# Nanobody substitutions against a death-on-curing family toxin

A phenylalanine projecting from a helix, with aliphatic side chains beside it and acidic ones around the edge, marked the binding site on the target, a type II toxin-antitoxin system death-on-curing family toxin from Roseobacteraceae.

Target sequence: MIFEANLEEDGEIVFLTFEDIEFIHNLALIEGGRTGELKTSDLQSALGRPLNYHQYDNQNDLIRLAAVLWHGVSEAHGFVDGNKRTAMLAALAFLEANGIELDSKISSWQPGFFVDTSYQQRKFNIDTLDHYLRTHCRWIAE

Starting nanobody (VHH) sequence: DVQLVESGGGLVQPGGSLRLSCAASESISNFLFLAWYRQGPGEQRELVAVIQRSGFPIYADSVKGRFTISRDNAKNMVYLLMSNLRPEDTAVYYCNRQDRAPWGQGTQVTVSS

Here is the predicted structure of the unmutated complex.
């Protein structure tokens, strides 16, 4: 399915701010875990990568940009706890801000199971995340 | 600054139900996250439930299966349906956008026999 932004009709792509990621991290810890940031500059770099791909590589595919964000935040290890879940929630929030959602009523455990399986199989990479999001997301209905 | 006004609190017996409402002063359609928080006597304010723009909810473990958050973008409303209430759910409940000032006055929920 095609998930390219329509910049003429929908306006510019909405990218997450650092304040957004801090709130998302609090969500990731709602079930427990310690707060705190360890590698703030690495986290800021990860947040900037989707914008750089959009600006310098003309990337308008929203799923691809979300996969870049997901991978970057997860690998930055910018927080004490909750980095993987923060990264997942950030990718989903980015997509939602741009009119894309996970297929409704997908079990809340399903994305977490995918992440764990991908790490166990050494397949946690941007292409795998892109494929997962592309097969499980849809445009938000009007 | 968006202003959020909470209502619907009250006194209820254990096992009972309440529906909290939150009215926003401006359109909530573009808000990525809206949340309910609560603050018990002498406690810090804690996150209870979050709803994303799409309607996808996230809950604290202590309320999973008992509370349901929802939003009605057309009416600029956020709701919290609380079921099977327990004494430990007693608190002032607040509606907020992403843990940002200003905070409303909240609505008191009291669960006692």

Residues were numbered sequentially along each chain, without an antibody numbering scheme. The phenylalanine, target Phe23, formed a nonpolar patch with Ile24, Leu27, Ile30 and Ala93, bordered by Asp20, Glu31 and Glu96. All structures and binding outcomes were computational estimates, and none was measured. Each step was compared with the current lead, initially the starting nanobody.

## Step 1: L32T/F33L/S54A

With L32T/F33L/S54A, predicted binding was greatly reduced. In the lead's CDR1, Leu32 rested against target Ala97, and Phe33 against target Phe23, Ile24, Leu27 and Ala93. In CDR2, Ser54 hydrogen-bonded to target Glu96. The substitutions removed both nonpolar bulk and the serine hydroxyl, and either loss may have mattered. The variant could not be placed reliably and was dropped.

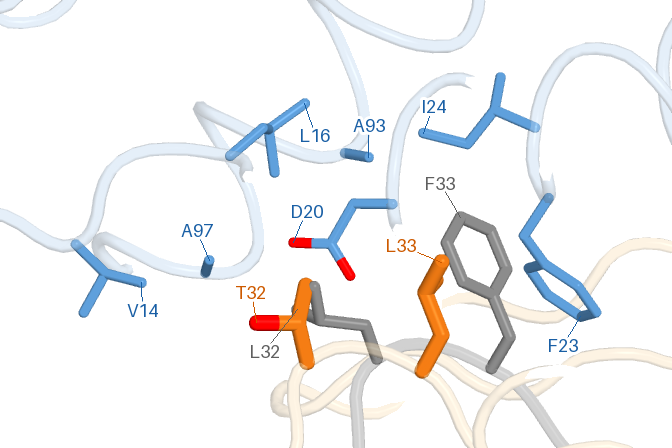
Binder F33L and L32T near target Phe23, Ile24, Ala93 and Ala97, with old side chains in gray, new ones in orange and target residues in blue. These views use one predicted model apiece and draw its polar contacts as dashes; some don't hold up in repeat predictions, and the text doesn't count them.

## Step 2: F33M/Y59W/D99R

The F33M/Y59W/D99R variant was expected to be a much weaker binder and was set aside. Binder Tyr59 and Asp99 had only grazed the target, whereas Phe33 sat on the nonpolar patch. Flexible methionine may have been a poor replacement for the flat ring, although no dependable binding geometry emerged to confirm this.

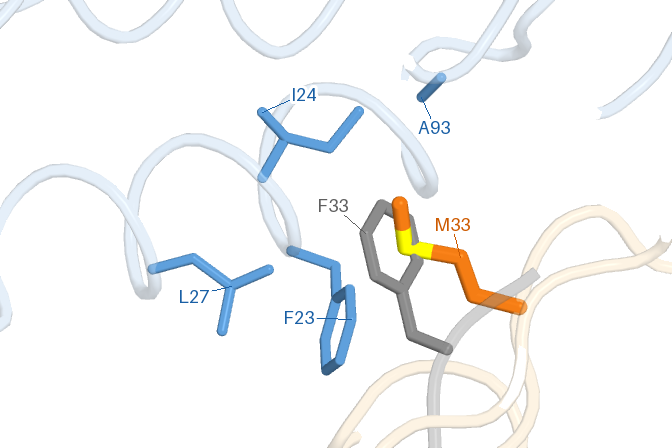
Binder F33M with target Phe23, Ile24, Leu27 and Ala93.

## Step 3: L32K/F33I/D99Y

The predicted effect of L32K/F33I/D99Y was strongly negative, and the lead stayed. Lysine put a charge where binder Leu32 had met the methyl group of target Ala97, while isoleucine offered the patch a smaller, branched side chain. Either could have disturbed the packing, but the variant's position on the target was uncertain.

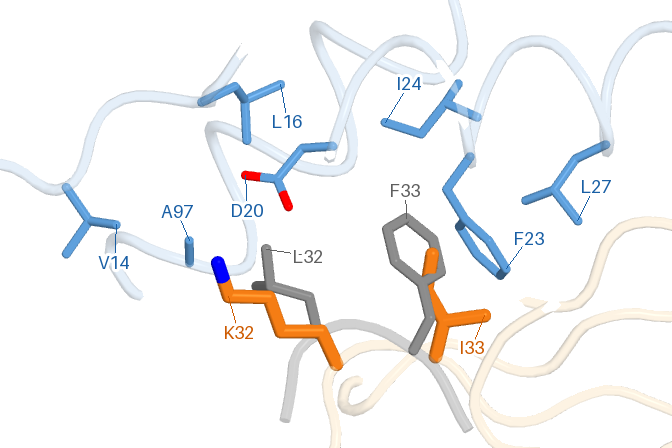
Binder L32K and F33I with target Phe23, Ile24, Leu27 and Ala97.

## Step 4: F33I/S54N/G55T

The nanobody carrying F33I/S54N/G55T was predicted to bind far more weakly and was discarded. It lacked both the ring at position 33 and the serine hydroxyl facing target Glu96. Binder Gly55 had made no consistent contact, though threonine there could have restricted the loop. No reliable complex was obtained.

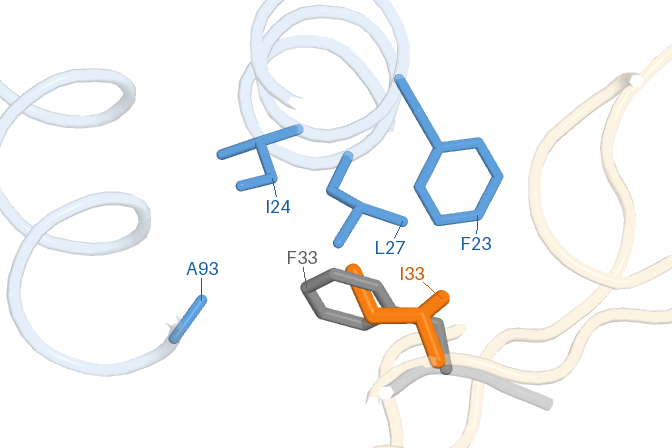
Binder F33I beside target Phe23, Ile24, Leu27 and Ala93.

## Step 5: F33D/V50I/R53M

Predicted binding fell sharply with F33D/V50I/R53M, which was not kept. Binder Val50 had touched target Leu27, and binder Arg53 had hydrogen-bonded to target Glu96. Aspartate at position 33 would have faced a nonpolar patch, where removing water from a carboxylate is costly. This remained an inference, since the variant had no well-defined placement.

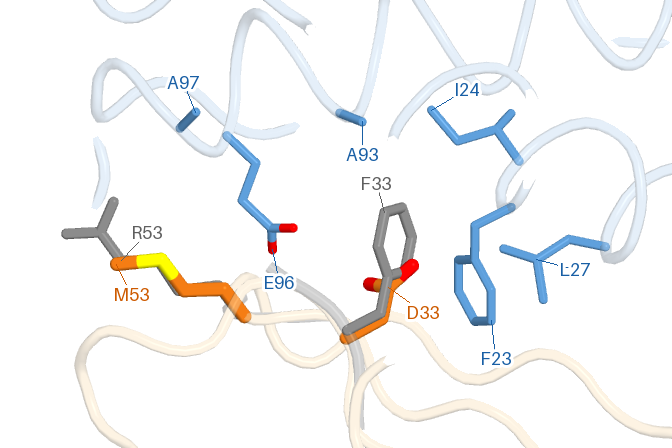
Binder R53M and F33D, overlaid on the earlier design's pose, with target Phe23, Leu27, Glu96 and Ala97.

## Step 6: F33L/Y59F

F33L/Y59F was expected to give a much weaker binder, so the starting nanobody remained the lead. The binding geometry was again unresolved. Because Y59F removed only a hydroxyl from a residue that scarcely reached target Ile30 and Glu31, this step pointed most directly to a need for the ring of binder Phe33, although that position was never changed alone.

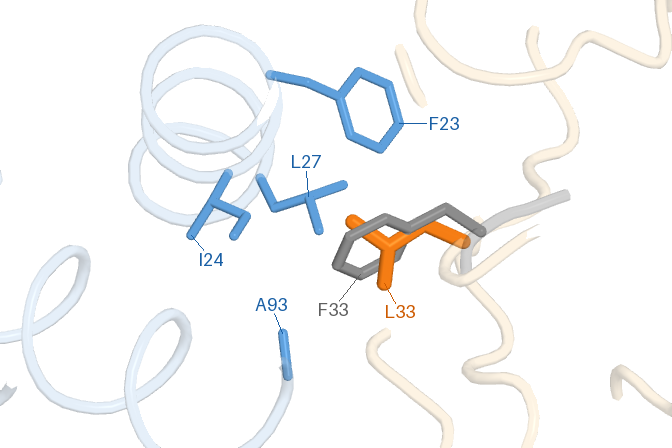
Binder F33L facing target Phe23, Ile24, Leu27 and Ala93.

## Step 7: Q52M/Q98R

With Q52M/Q98R, predicted binding was improved, and the variant became the current lead. Binder Gln52 had only brushed target Ala93 and Glu96, whereas methionine packed against both. In CDR3, Gln98 had hydrogen-bonded to target Asp20, and arginine turned this into a salt bridge. Binder Leu32 also gained contact with target Glu96. Closer packing and complementary charge could each have contributed.

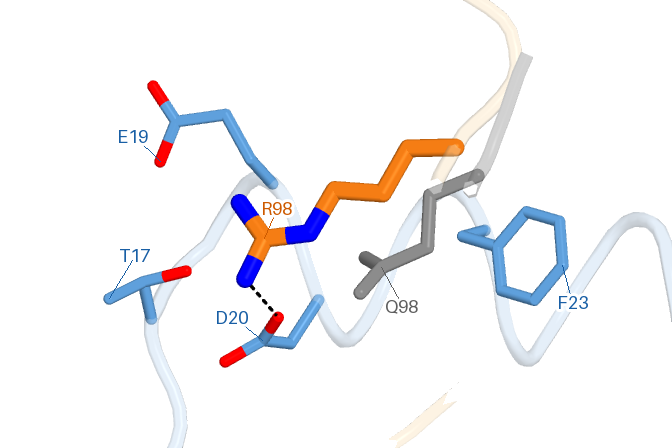
Binder Q98R with target Thr17, Glu19, Asp20 and Phe23.

## Step 8: S54G/R100N

S54G/R100N left predicted binding essentially unchanged and was not adopted. Binder Gly54 lost the side-chain hydrogen bond to target Glu96 but kept the backbone one, and Asn100 gave up most of arginine's contact with target Glu19. Meanwhile, binder Phe56 settled against target Leu89 and Leu92. The lost contacts were apparently either minor or offset by this packing.

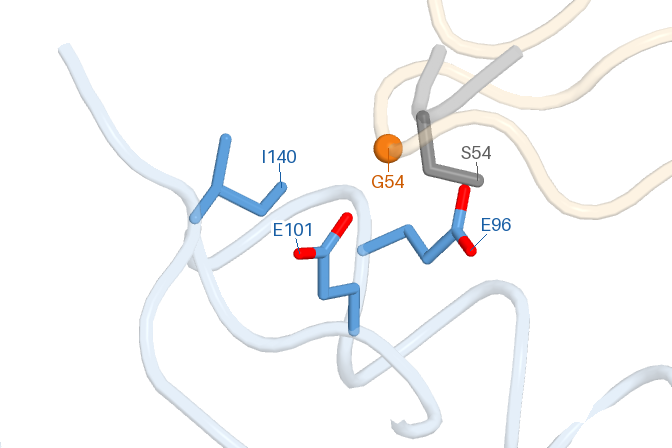
Binder S54G near target Glu96, Glu101 and Ile140.

## Step 9: L32K/F56E

The predicted effect of L32K/F56E was strongly negative, and the current lead was retained. Binder Leu32 had lain against target Glu96 and Ala97, while Phe56 had no stable partner. Lysine may have spoiled that packing, or the new glutamate may have been repelled by target Glu96. Without a trustworthy model of the complex, the cause stayed open.

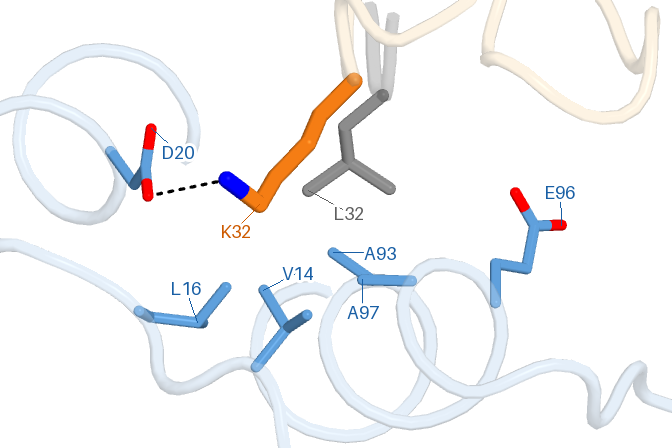
Binder L32K with target Leu16, Asp20, Ala93, Glu96 and Ala97.

## Step 10: S54G/F56T/P57I

The S54G/F56T/P57I variant was predicted to bind more tightly and took over as the current lead. Binder Gly54 again kept only its backbone hydrogen bond to target Glu96, but Thr56 now hydrogen-bonded to the same glutamate. Binder Ile57, like the proline before it, made no lasting contact. The threonine was a plausible source of the gain, although altered loop flexibility could also have helped.

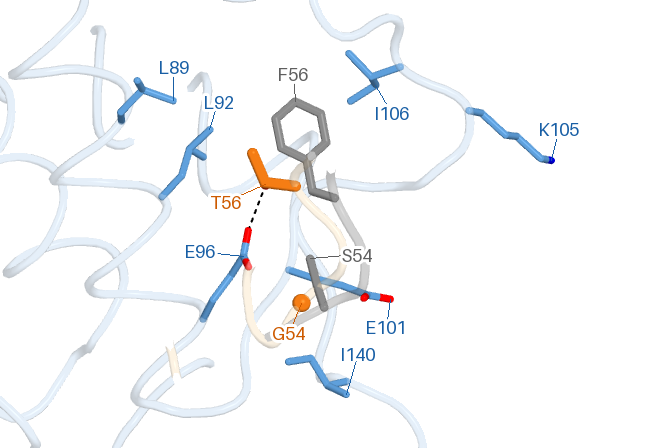
Binder S54G and F56T with target Leu89, Leu92, Glu96 and Glu101.

## Step 11: T56H/D99Q

T56H/D99Q greatly reduced predicted binding and was rejected. Binder His56 leaned on target Leu92 and no longer made the hydrogen bond to Glu96. Binder Gln99 packed against target Phe23 and hydrogen-bonded to Asn26, both of which aspartate had hardly reached. These additions seemingly did not make up for losing the threonine's bond.

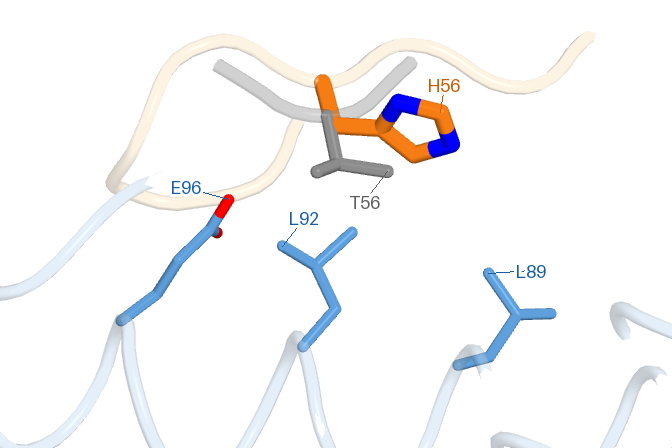
Binder T56H beside target Leu89, Leu92 and Glu96.

## Step 12: V50I/T56R/R98M

The V50I/T56R/R98M variant was expected to be a far weaker binder and was not carried forward. Binder Ile50 kept valine's contacts with target Phe23 and Leu27. Binder Arg56 traded the Glu96 hydrogen bond for contact with target Leu89 and a bond to the backbone of Ser108. Binder Met98 still touched target Phe23 and Asp20, but lacked the salt bridges that arginine made to Glu19 and Asp20 in the current lead. Binder Leu32 also lost contact with target Ala97. Poorer pairing with the acidic border was the likely cause.

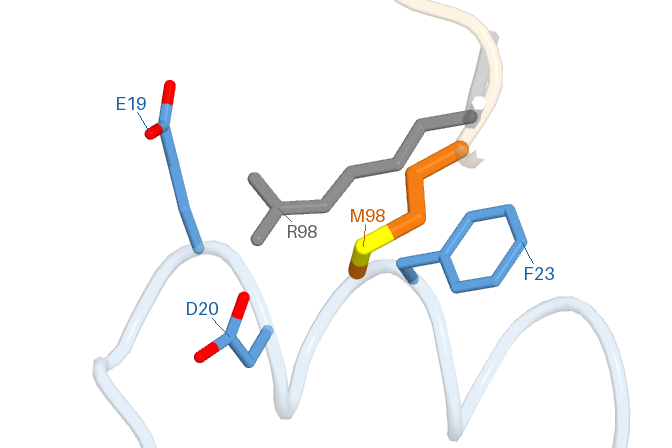
Binder R98M with target Glu19, Asp20 and Phe23.

## Step 13: L32F/T56E

With L32F/T56E, the nanobody was predicted to bind much more weakly, and the current lead stood. Binder Leu32 had fitted against target Ala93, Glu96 and Ala97, where a ring may have been too bulky. Glutamate at position 56 replaced a hydrogen-bond partner of target Glu96 with a like charge. The variant's placement was too uncertain to distinguish these explanations.

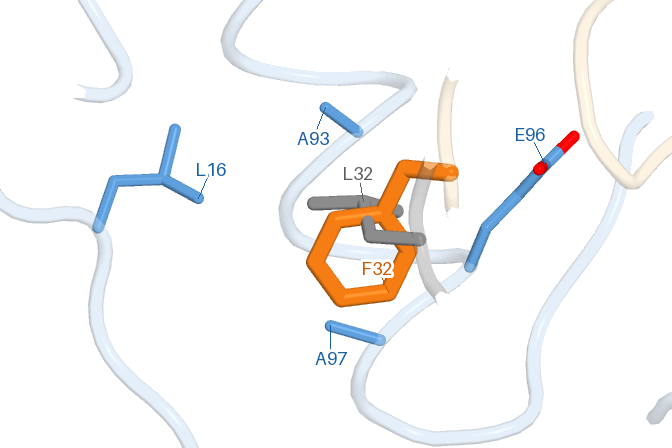
Binder L32F near target Leu16, Ala93, Glu96 and Ala97.

## Step 14: F31I/I58V

The predicted effect of F31I/I58V was positive, and both substitutions entered the current lead. Binder position 31 had no persistent target contact before or after. Binder Val58 kept isoleucine's contacts with target Leu27, Ile30 and Leu89 and added Glu31. Elsewhere, binder Phe33 gained packing against target Asp20 and Ala93, and framework Leu47 against target Phe23. The smaller side chains may have let the surfaces settle closer, though neither substitution was tested alone.

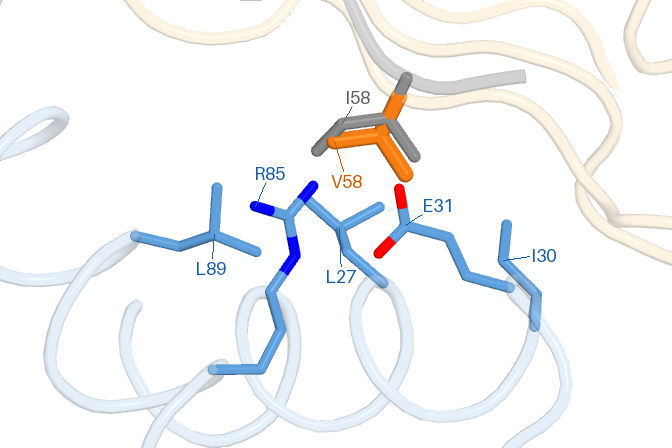
Binder I58V with target Leu27, Ile30, Glu31 and Leu89.

## Step 15: V58Y/R98K

Predicted binding was reduced by V58Y/R98K, and the pair was dropped. Binder Lys98 formed salt bridges to target Glu19 and Asp20, so charge pairing survived. Binder Tyr58, however, touched only target Leu27. Binder Phe33 lost target Ala93, binder Leu47 lost target Phe23 and Leu27, and binder Asp61 came near the like charge of target Glu31. This pattern suggested that the bulky tyrosine disturbed the fit.

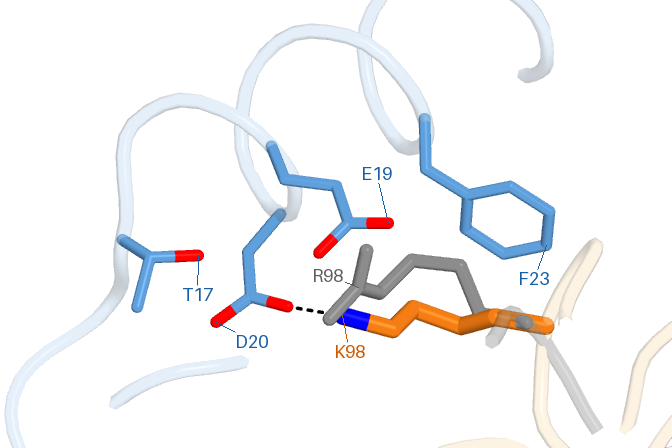
Binder R98K beside target Thr17, Glu19, Asp20 and Phe23.

## Step 16: V50R/T56A

The V50R/T56A variant was expected to be a much weaker binder and was not retained. Binder Val50 had lain on target Phe23 and Leu27, and binder Thr56 had bonded to target Glu96. The nanobody now sat differently, with Arg50 forming a salt bridge to target Glu96 and Ala56 touching target Ala97. A long, charged side chain probably did not suit the nonpolar patch, and the missing hydroxyl may have added to the loss.

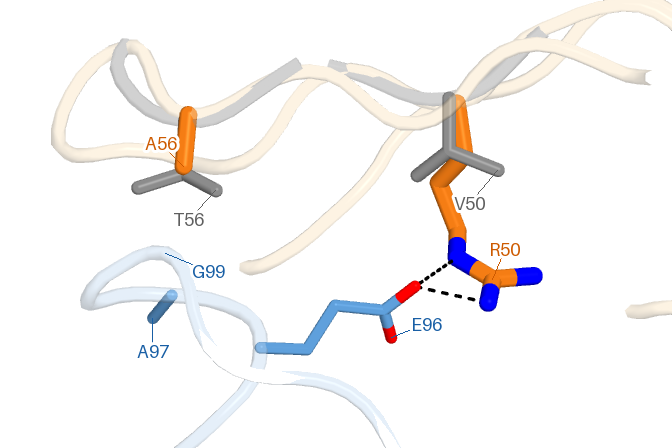
Binder V50R and T56A with target Glu96, Ala97 and Gly99, the old binder overlaid on the new pose.

## The resulting design: F31I/Q52M/S54G/F56T/P57I/I58V/Q98R

The best design overall combined the substitutions of steps 7, 10 and 14. It was predicted to bind far more tightly than the starting nanobody, and its interface was modelled with confidence.

Final sequence: DVQLVESGGGLVQPGGSLRLSCAASESISNILFLAWYRQGPGEQRELVAVIMRGGTIVYADSVKGRFTISRDNAKNMVYLLMSNLRPEDTAVYYCNRRDRAPWGQGTQVTVSS

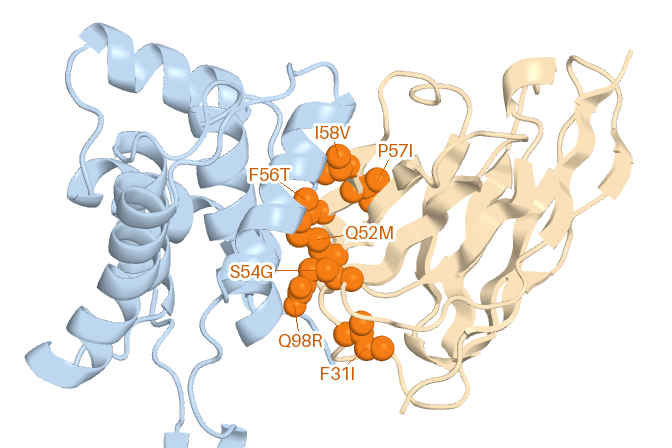
The whole final complex, with the target in pale blue, the binder in pale orange and side chains that differ from the start as orange spheres.

## What the target wanted from a binder

The predictions favored close nonpolar packing over the target's helices. Binder Phe33 covered target Phe23, Ile24 and Ala93, while binder Leu32 and Met52 lay against target Ala93 and Glu96. The aliphatic binder residues Leu47, Val50, Val58 and Ala60 together covered target Phe23, Leu27, Ile30 and Leu89.

At the acidic border, they favored a positive side chain at binder position 98, arginine in the best design, facing target Asp20. Target Glu96 was best served by hydrogen bonds from the backbone of binder residue 54 and from a small polar threonine at 56.

The predictions disfavored variants that replaced binder Phe33 or Leu32, put a charge at 50 or 56, otherwise replaced Thr56, enlarged residue 58 or removed the charge at 98. Because substitutions always came in groups, each preference was an inference, but new contacts elsewhere did not improve predicted binding in any variant that gave up these features.